Biochemist: This site on ribosome-binding factor A mixes exposed leucine and phenylalanine side chains with glutamates, arginines and a lysine, spread over helix, strand and loop. How does a nanobody cover the greasy parts without burying a charge unpaired? Here are the sequences, each numbered sequentially rather than by an antibody scheme.

Target: MAYGKAHLEAQLKRALAEEIQALEDPRLFLLTVEAVRLSKDGSVLSVYVEAFREEEGALRALSRAERRLVAALARRVRMRRLPRLEFLPWRASPA

Starting nanobody: EVQLVESGGGVVQPGGSLRLSCVASRITLGSSPTAWYRQTPGNQRDWLATIRPSGTTYYADSVKGRFTVSRDNAKNTVYLQMNSLRPEDTALYYCRDQIYGYWGQGTLVTVSS

The two are predicted to dock like this:
Amino acid sequence: MAYGKAHLEAQLKRALAEEIQALEDPRLFLLTVEAVRLSKDGSVLSVYVEAFREEEGALRALSRAERRLVAALARRVRMRRLPRLEFLPWRASPA
Amino acid sequence: EVQLVESGGGVVQPGGSLRLSCVASRITLGSSPTAWYRQTPGNQRDWLATIRPSGTTYYADSVKGRFTVSRDNAKNTVYLQMNSLRPEDTALYYCRDQIYGYWGQGTLVTVSS
């Protein structure tokens, strides 16, 4: 069974997208998770998002929810360690 | 494999109307927010409208009052009713599942006299 880093990142992206919408936070309703990238040592998950309204407020709401979102990821995806989450605008990442 | 298929595009005169459809297989559109976008050559996709699982809708200012998004859960289909069409509405129109990020292939709308 070959489960590479890309497969793990796809699992994390899907779980995170679902958990963000499950917060039912109006500031996040028009936000999409476009990509995630896990650091080599697994300590940081970079989460690239696009928000079509109120992006700064959406990013702040995500940061405030970090602990809840990490806990939700830990219940759904097996990881060697729990990362902290870094929320970034999608346009700050190459295409 | 998950597919989203847009249809209903075509050529229409200014002031005309079109209804676009987005039909999904292997995902349930009523379980995630579904959005419509459009794109012209050389530009980024522009968000137009979103319908949430609750049925609540949101619109970009550029289309508010002219476009209406709706969903028929029995047909696993999301619609975009486009009225009072203008030449600047000419674009390739896409639907997208907001949780999983799947895109359709797009359907072309041309508004010309």
């Amino acid at each position: 069974m070959a489960y590479g880093k890309a497969h793990l990142e796809a699992q994390l992206k899907r779980a995170l997208a679902e958990e963000i919408q499950a917060l039912e936070d109006p500031r996040l309703f028009l936000l999409t998770v476009e990509a995630v990238r896990l650091s080599k040592d697994g300590s940081v998950l970079s989460v690239y998002v696009e928000a079509f309204r109120e992006e700064e407020g959406a990013l702040r709401a995500l940061s405030r929810a970090e602990r809840r979102l990490v806990a939700a990821l830990a219940r759904r995806v097996r990881m060697r360690r729990l990362p902290r989450l870094e929320f970034l605008p999608w346009r700050a990442s190459p295409a | 494999e998950v597919q989203l298929v847009e249809s209903g595009g075509g050529v229409v005169q200014p002031g005309g109307s079109l209804r676009l459809s987005c039909v999904a297989s292997r995902i349930t559109l009523g379980s995630s927010p579904t959005a419509w976008y459009r794109q012209t050559p050389g530009n980024q996709r522009d968000w137009l409208a979103t319908i949430r699982p609750s049925g609540t809708t949101y619109y970009a200012d550029s289309v508010k009052g002219r476009f209406t998004v709706s969903r028929d859960n029995a047909k696993n289909t999301v619609y975009l009713q486009m009225n009072s069409l203008r030449p600047e509405d000419t674009a390739l129109y896409y639907c997208r599942d907001q949780i999983y990020g799947y895109w359709g292939q797009g359907t072309l709308v041309t508004v010309s006299s």

Structural biologist: All the structures and binding changes here are computed predictions, not measurements. In the starting model, the binder's framework residues Tyr37 and Trp47, with Thr50, Arg52 and Tyr58 of CDR2, cover the target's loop residues Phe29, Leu30 and Phe52 between them. CDR3 reaches the target's helix through Ile99 and Tyr100, and its strand through Arg96. Each mutant is compared with the parent, meaning the best design so far.

Biochemist: In what direction, if any, would R96Y in CDR3 move predicted binding?

Structural biologist: Downward. The binder's Arg96 forms a salt bridge with Glu34 on the target's strand. Tyrosine instead lies against the target's Thr32 and hydrogen-bonds to it, which apparently does not repay the loss of the charge pair.

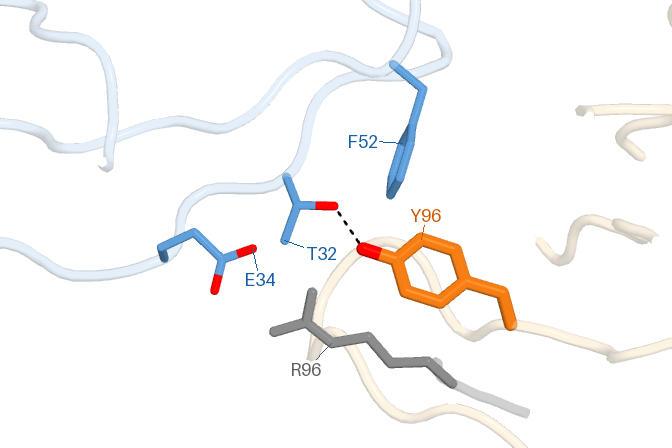
R96Y near the target's Thr32, Glu34 and Phe52, with the old side chain gray, the new one orange and target residues blue. Dashes in these pictures mark polar contacts in a single prediction; the text goes by what most predictions agree on, which may be fewer bonds.

Biochemist: True or false: Q98R, also in CDR3, would boost the predicted affinity.

Structural biologist: False; it falls sharply. The binder's Gln98 hydrogen-bonds to the backbone of the target's Phe29 and Leu31. With arginine there is no reliable binding pose to inspect, but a longer, charged side chain plausibly cannot fit where the neutral amide does.

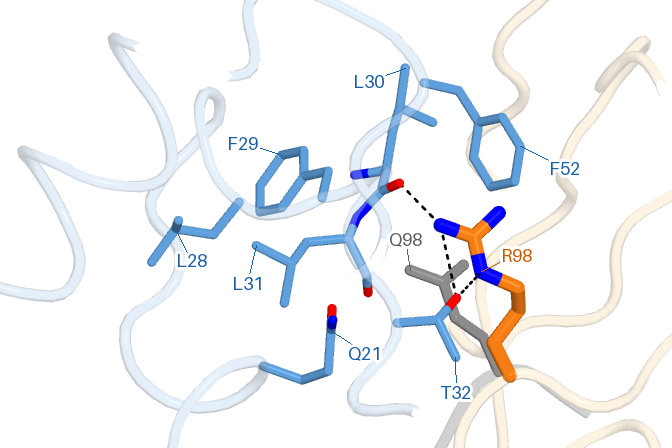
Q98R with the target's Gln21, Leu28 through Thr32, and Phe52.

Biochemist: Which way does predicted affinity move with Y59R in CDR2?

Structural biologist: It stays about where it is. The binder's Tyr59 makes a backbone hydrogen bond to the target's Arg53, and arginine keeps it. A main-chain contact need not depend on the ring, so that is understandable. We keep tyrosine.

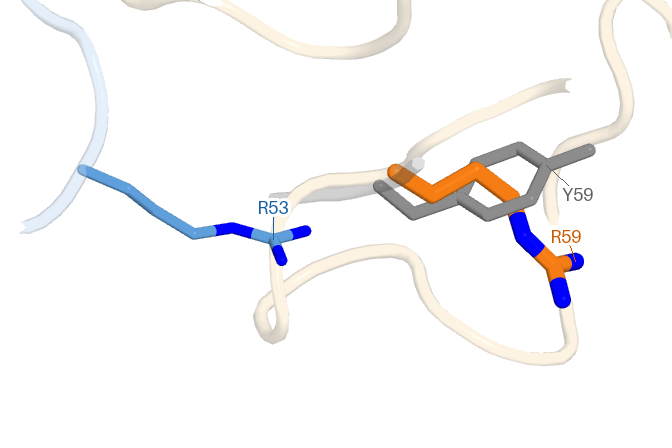
Y59R beside the target's Arg53.

Biochemist: Would P33A in CDR1 help or hurt the modelled interaction?

Structural biologist: Neither, really. The binder's Pro33 only grazes the target's Gln21, whereas Ala33 and nearby Ser31 make backbone hydrogen bonds to it. Meanwhile the binder loses the hydrogen bonds from Arg52 to Gln21 and from Tyr100 to the target's Glu18. It looks like an even trade, and proline stays.

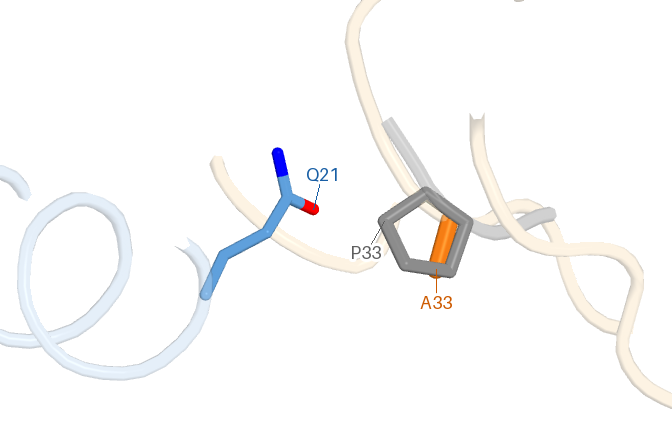
P33A beside the target's Gln21.

Biochemist: Does R52N in CDR2 weaken the predicted interaction?

Structural biologist: Yes, it does. The binder's Arg52 both hydrogen-bonds to the target's Gln21 and rests against its Phe29. Asparagine is polar too, but seems too short for either job: it loses the bond and merely brushes the ring.

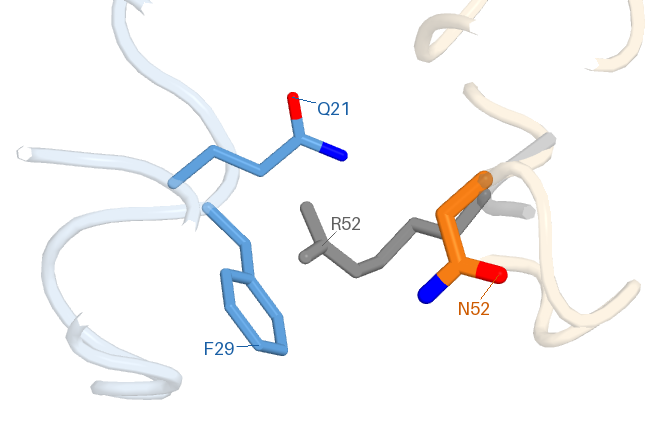
R52N with the target's Gln21 and Phe29.

Biochemist: Does Y59Q reduce the computed affinity?

Structural biologist: No, it leaves it much as is. Glutamine preserves the backbone hydrogen bond to the target's Arg53. The binder's Arg52 also picks up a bond to the backbone of the target's Phe29, without evident benefit. The parent is unchanged.

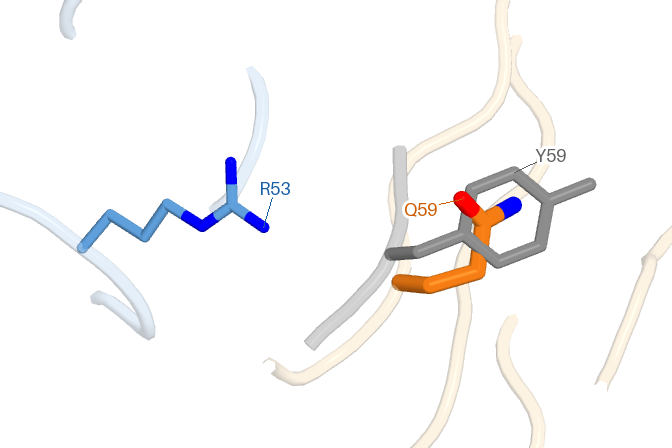
Y59Q beside the target's Arg53.

Biochemist: Where would R52A take predicted binding?

Structural biologist: Downward. Alanine still contacts the target's Phe29, and the binder's Pro33 now does too, but the hydrogen bond to the target's Gln21 is gone. P33A loses that bond at no net cost, with replacements, so I infer that arginine's combination of reach and hydrogen bonding matters more than one particular partner.

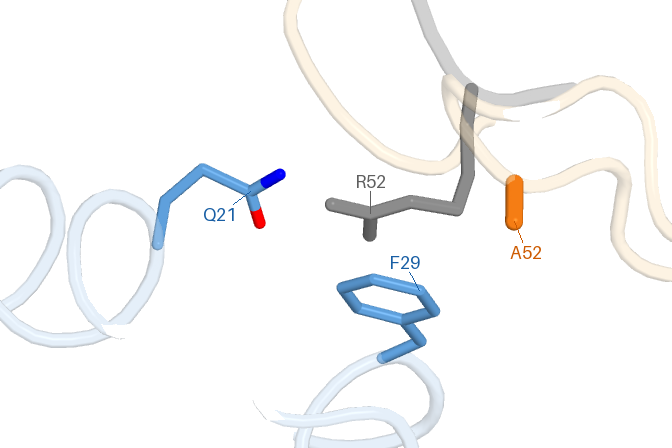
R52A with the target's Gln21 and Phe29.

Biochemist: True or false: R96N would raise the modelled affinity.

Structural biologist: False; it goes down. Asparagine gives up the salt bridge to the target's Glu34 and finds no lasting contact in its place. A short, neutral polar group seems a poor substitute for a long, positive one.

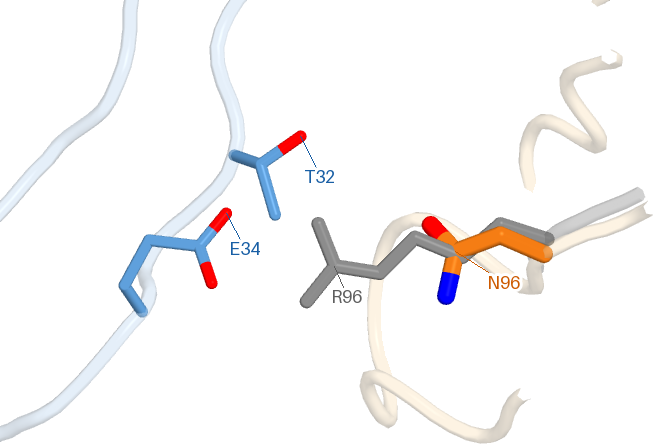
R96N with the target's Thr32 and Glu34.

Biochemist: Which direction does predicted affinity move with the charge reversal R96E?

Structural biologist: Downward. Glutamate cannot pair with the target's Glu34 and only skims its Thr32. The binder's Arg45 forms salt bridges with the target's Glu34 and Glu50, and its Tyr100 settles against the target's Glu18. Those gains apparently fail to offset putting an acid near another acid.

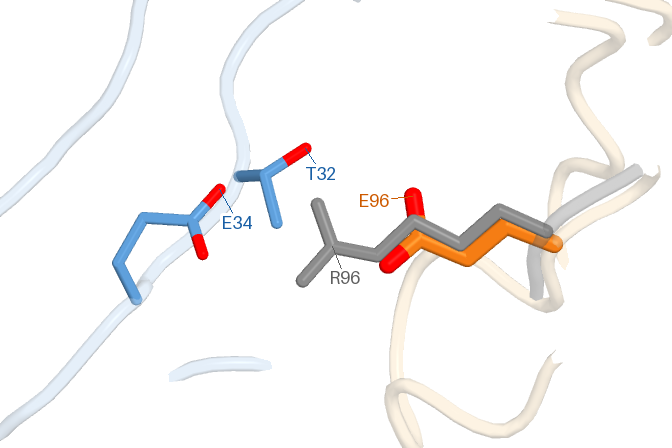
R96E with the target's Thr32 and Glu34.

Biochemist: Would R52F help or hurt in the predictions?

Structural biologist: Hurt, and badly. One might imagine a ring stacking on the target's Phe29, but the complex no longer has a dependable pose. Phenylalanine lacks arginine's flexibility and hydrogen-bond donors, which may be why, though there are no trustworthy contacts to confirm it.

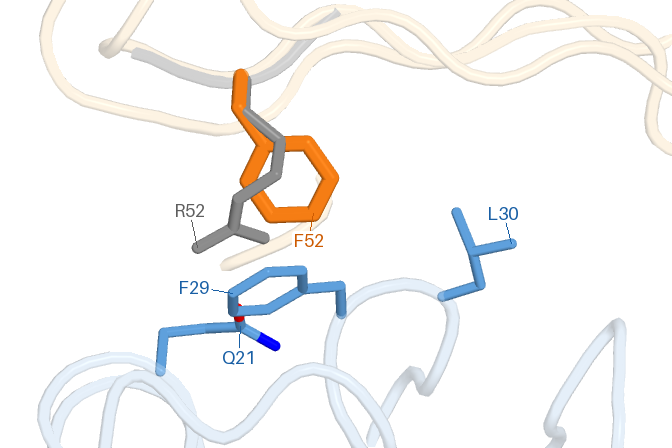
R52F laid onto the parent's pose, with the target's Gln21, Phe29 and Leu30.

Biochemist: Does P33N weaken the modelled interaction?

Structural biologist: No, it is essentially unaffected. As with alanine, the binder's residues 31 and 33 make backbone hydrogen bonds to the target's Gln21, while its Arg52 loses its bond there. The binder's Gln98 gains contact with the target's Leu31, but its Thr50 and Tyr58 come away from the target's Leu30. Gains and losses seem to cancel, so we keep proline.

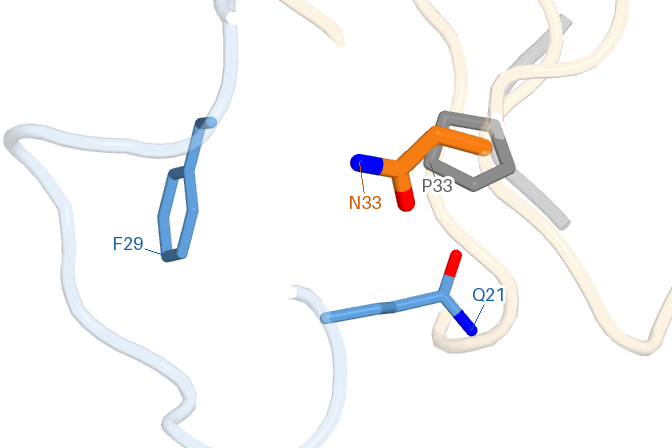
P33N with the target's Gln21 and Phe29.

Biochemist: Does R96D reduce the predicted affinity?

Structural biologist: Yes, it does. Like glutamate, aspartate loses the salt bridge and hardly reaches the target's Thr32, while the binder's Arg45 again pairs with the target's Glu34 and Glu50. Aromatic, amide and acidic replacements all fall short, suggesting that a positive charge is wanted at position 96 itself.

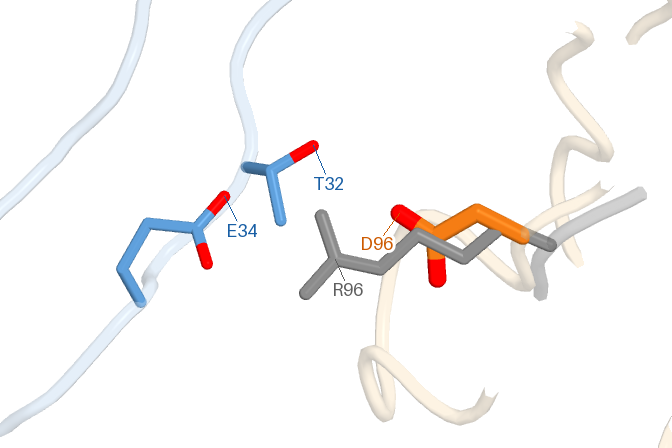
R96D with the target's Thr32 and Glu34.

Biochemist: In what direction, if any, would G101L in CDR3 move computed binding?

Structural biologist: Upward. The binder's Gly101 has no side chain and no persistent contact, while leucine lies against Thr32 and Glu34 on the target's strand. Even these polar residues offer methyl and methylene groups, so leucine probably covers surface that was unused. The binder's Arg52 also gains a hydrogen bond to the target's Phe29 backbone, and its Tyr100 gains packing with the target's Glu18. This mutant becomes the parent.

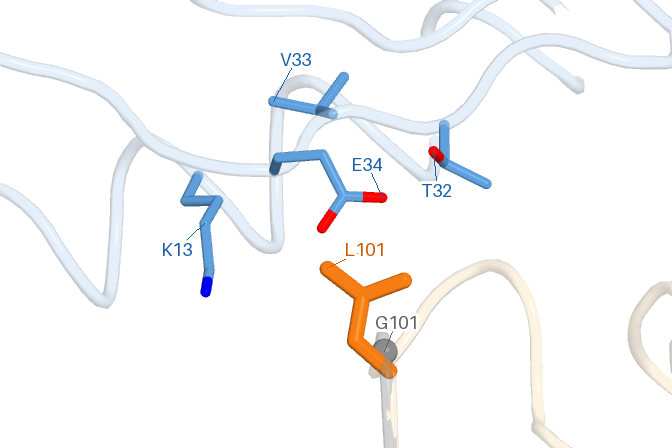
G101L with the target's Lys13, Thr32, Val33 and Glu34.

Biochemist: True or false: adding Y59P would boost the predicted affinity.

Structural biologist: True, it goes up. The backbone hydrogen bond to the target's Arg53 persists, presumably through the binder's carbonyl, since proline has no amide hydrogen. The unchanged contact doesn't explain the gain. Proline might hold the backbone in a useful shape, as arginine and glutamine would not, but that is conjecture. The parent is now G101L/Y59P.

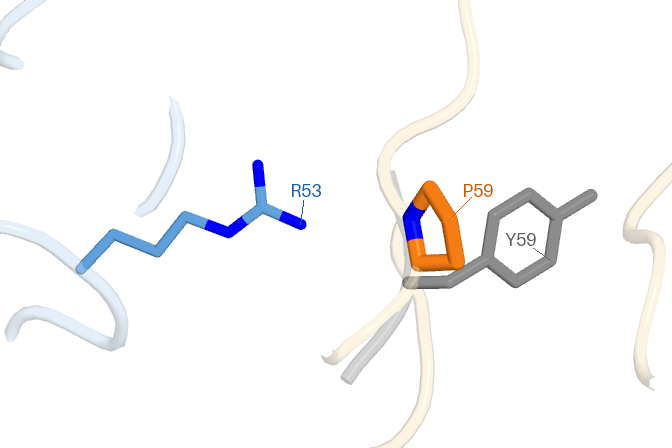
Y59P beside the target's Arg53.

Biochemist: Which way does modelled affinity move with L101F?

Structural biologist: Downward. Phenylalanine keeps contact with the target's Thr32 but leaves Glu34, reaching Val33 and the helix residues Lys13 and Ala17 instead. The binder's Gln98 also gains a hydrogen bond to Thr32. Touching more of the target evidently need not mean fitting it better; the ring may be too bulky to sit where leucine does.

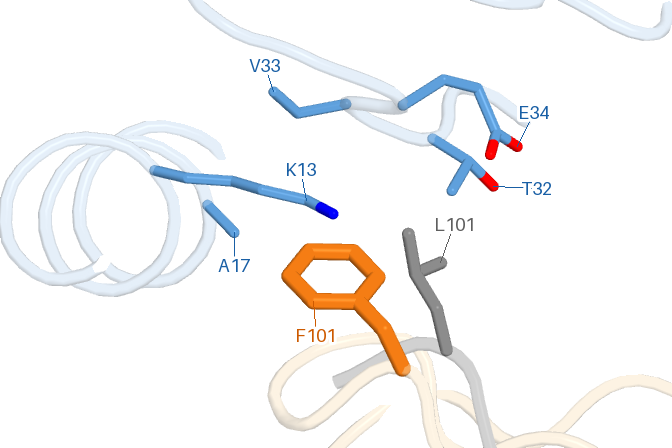
L101F with the target's Lys13, Ala17, Thr32, Val33 and Glu34.

Biochemist: Would the isomer swap L101I help or hurt predicted binding?

Structural biologist: Hurt, by a wide margin. Isoleucine loses leucine's packing on the target's Thr32 and Glu34, making only glancing contact with Lys13, Thr32 and Val33. The binder's Tyr100 also loses its packing against the target's Glu18. The two side chains are about equally greasy, so shape is the likely cause: branching next to the backbone may unsettle this stretch of CDR3. Leucine stays.

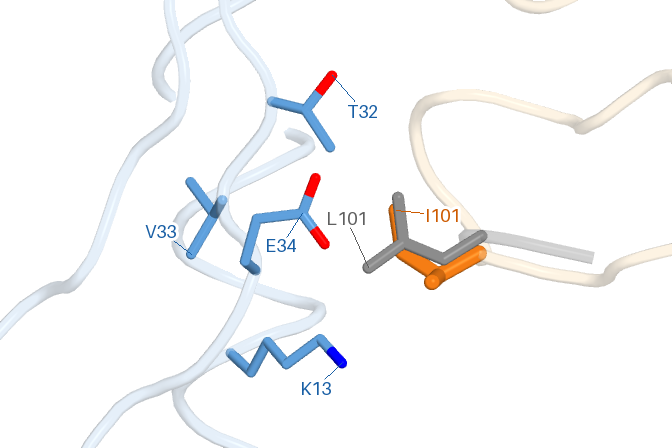
L101I with the target's Lys13, Thr32, Val33 and Glu34.

Biochemist: Does I99L in CDR3 weaken the predicted interaction?

Structural biologist: No, the interaction tightens. Both side chains rest on Ala17, Glu18 and Gln21 of the target's helix, so the contacts alone don't account for it. Leucine branches farther from the backbone and may follow the helix surface more comfortably. We carry this change forward.

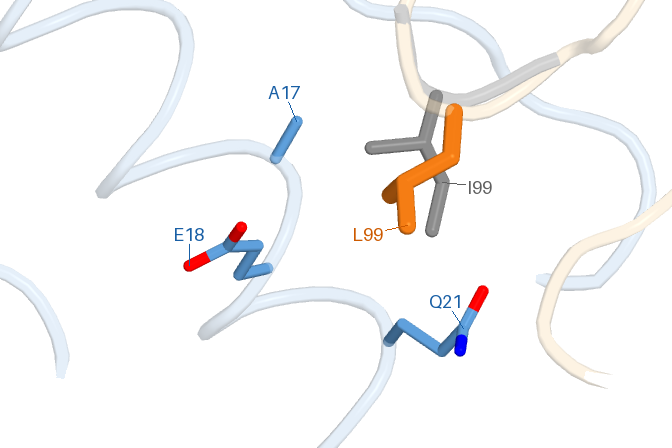
I99L with the target's Ala17, Glu18 and Gln21.

Biochemist: Which design comes out best overall?

Structural biologist: Y59P/I99L/G101L, which is predicted to bind far better than the starting nanobody, with a confidently modelled interface.

Its sequence: EVQLVESGGGVVQPGGSLRLSCVASRITLGSSPTAWYRQTPGNQRDWLATIRPSGTTYPADSVKGRFTVSRDNAKNTVYLQMNSLRPEDTALYYCRDQLYLYWGQGTLVTVSS

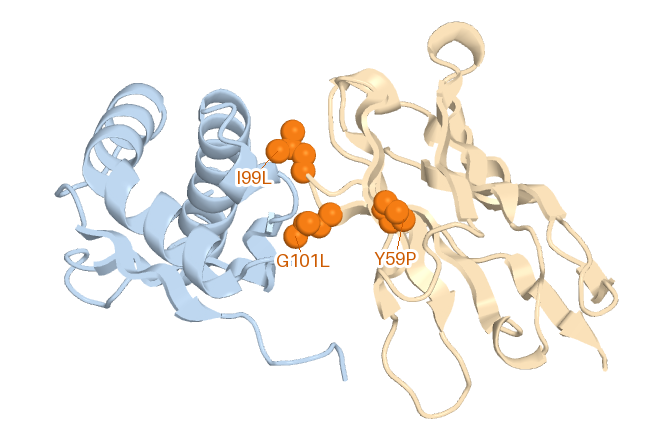
The whole final complex, with the target pale blue, the binder pale orange and the side chains that differ from the start as orange spheres.

Biochemist: So what does this target want from a binder?

Structural biologist: The predictions favor leucine at binder position 99 against the target's helix, and at 101 across its Thr32 and Glu34. They favor Arg96 for pairing with the target's Glu34, and Arg52, which in the best design lies against the target's Phe29 and hydrogen-bonds to its backbone. Gln98, now resting on the target's Thr32, is worth keeping, though arginine is its only comparison. Proline is preferred at binder position 59, where the contact runs through the backbone, while position 33 tolerates alanine or asparagine.

The binder's Tyr37, Trp47, Thr50 and Tyr58 cover the target's Leu30 and Phe52 between them, its Tyr100 meets the target's Arg14 and Glu18, and its Ser31 makes a backbone bond to the target's Gln21. None of these is varied, so their preferences remain open.

On the binder, the predictions argue against neutral or acidic replacements at 96, short or aromatic side chains at 52, arginine at 98, isoleucine at 99, and glycine, phenylalanine or isoleucine at 101. They favor keeping both interface arginines and choosing hydrophobic side chains for their shape as well as their greasiness.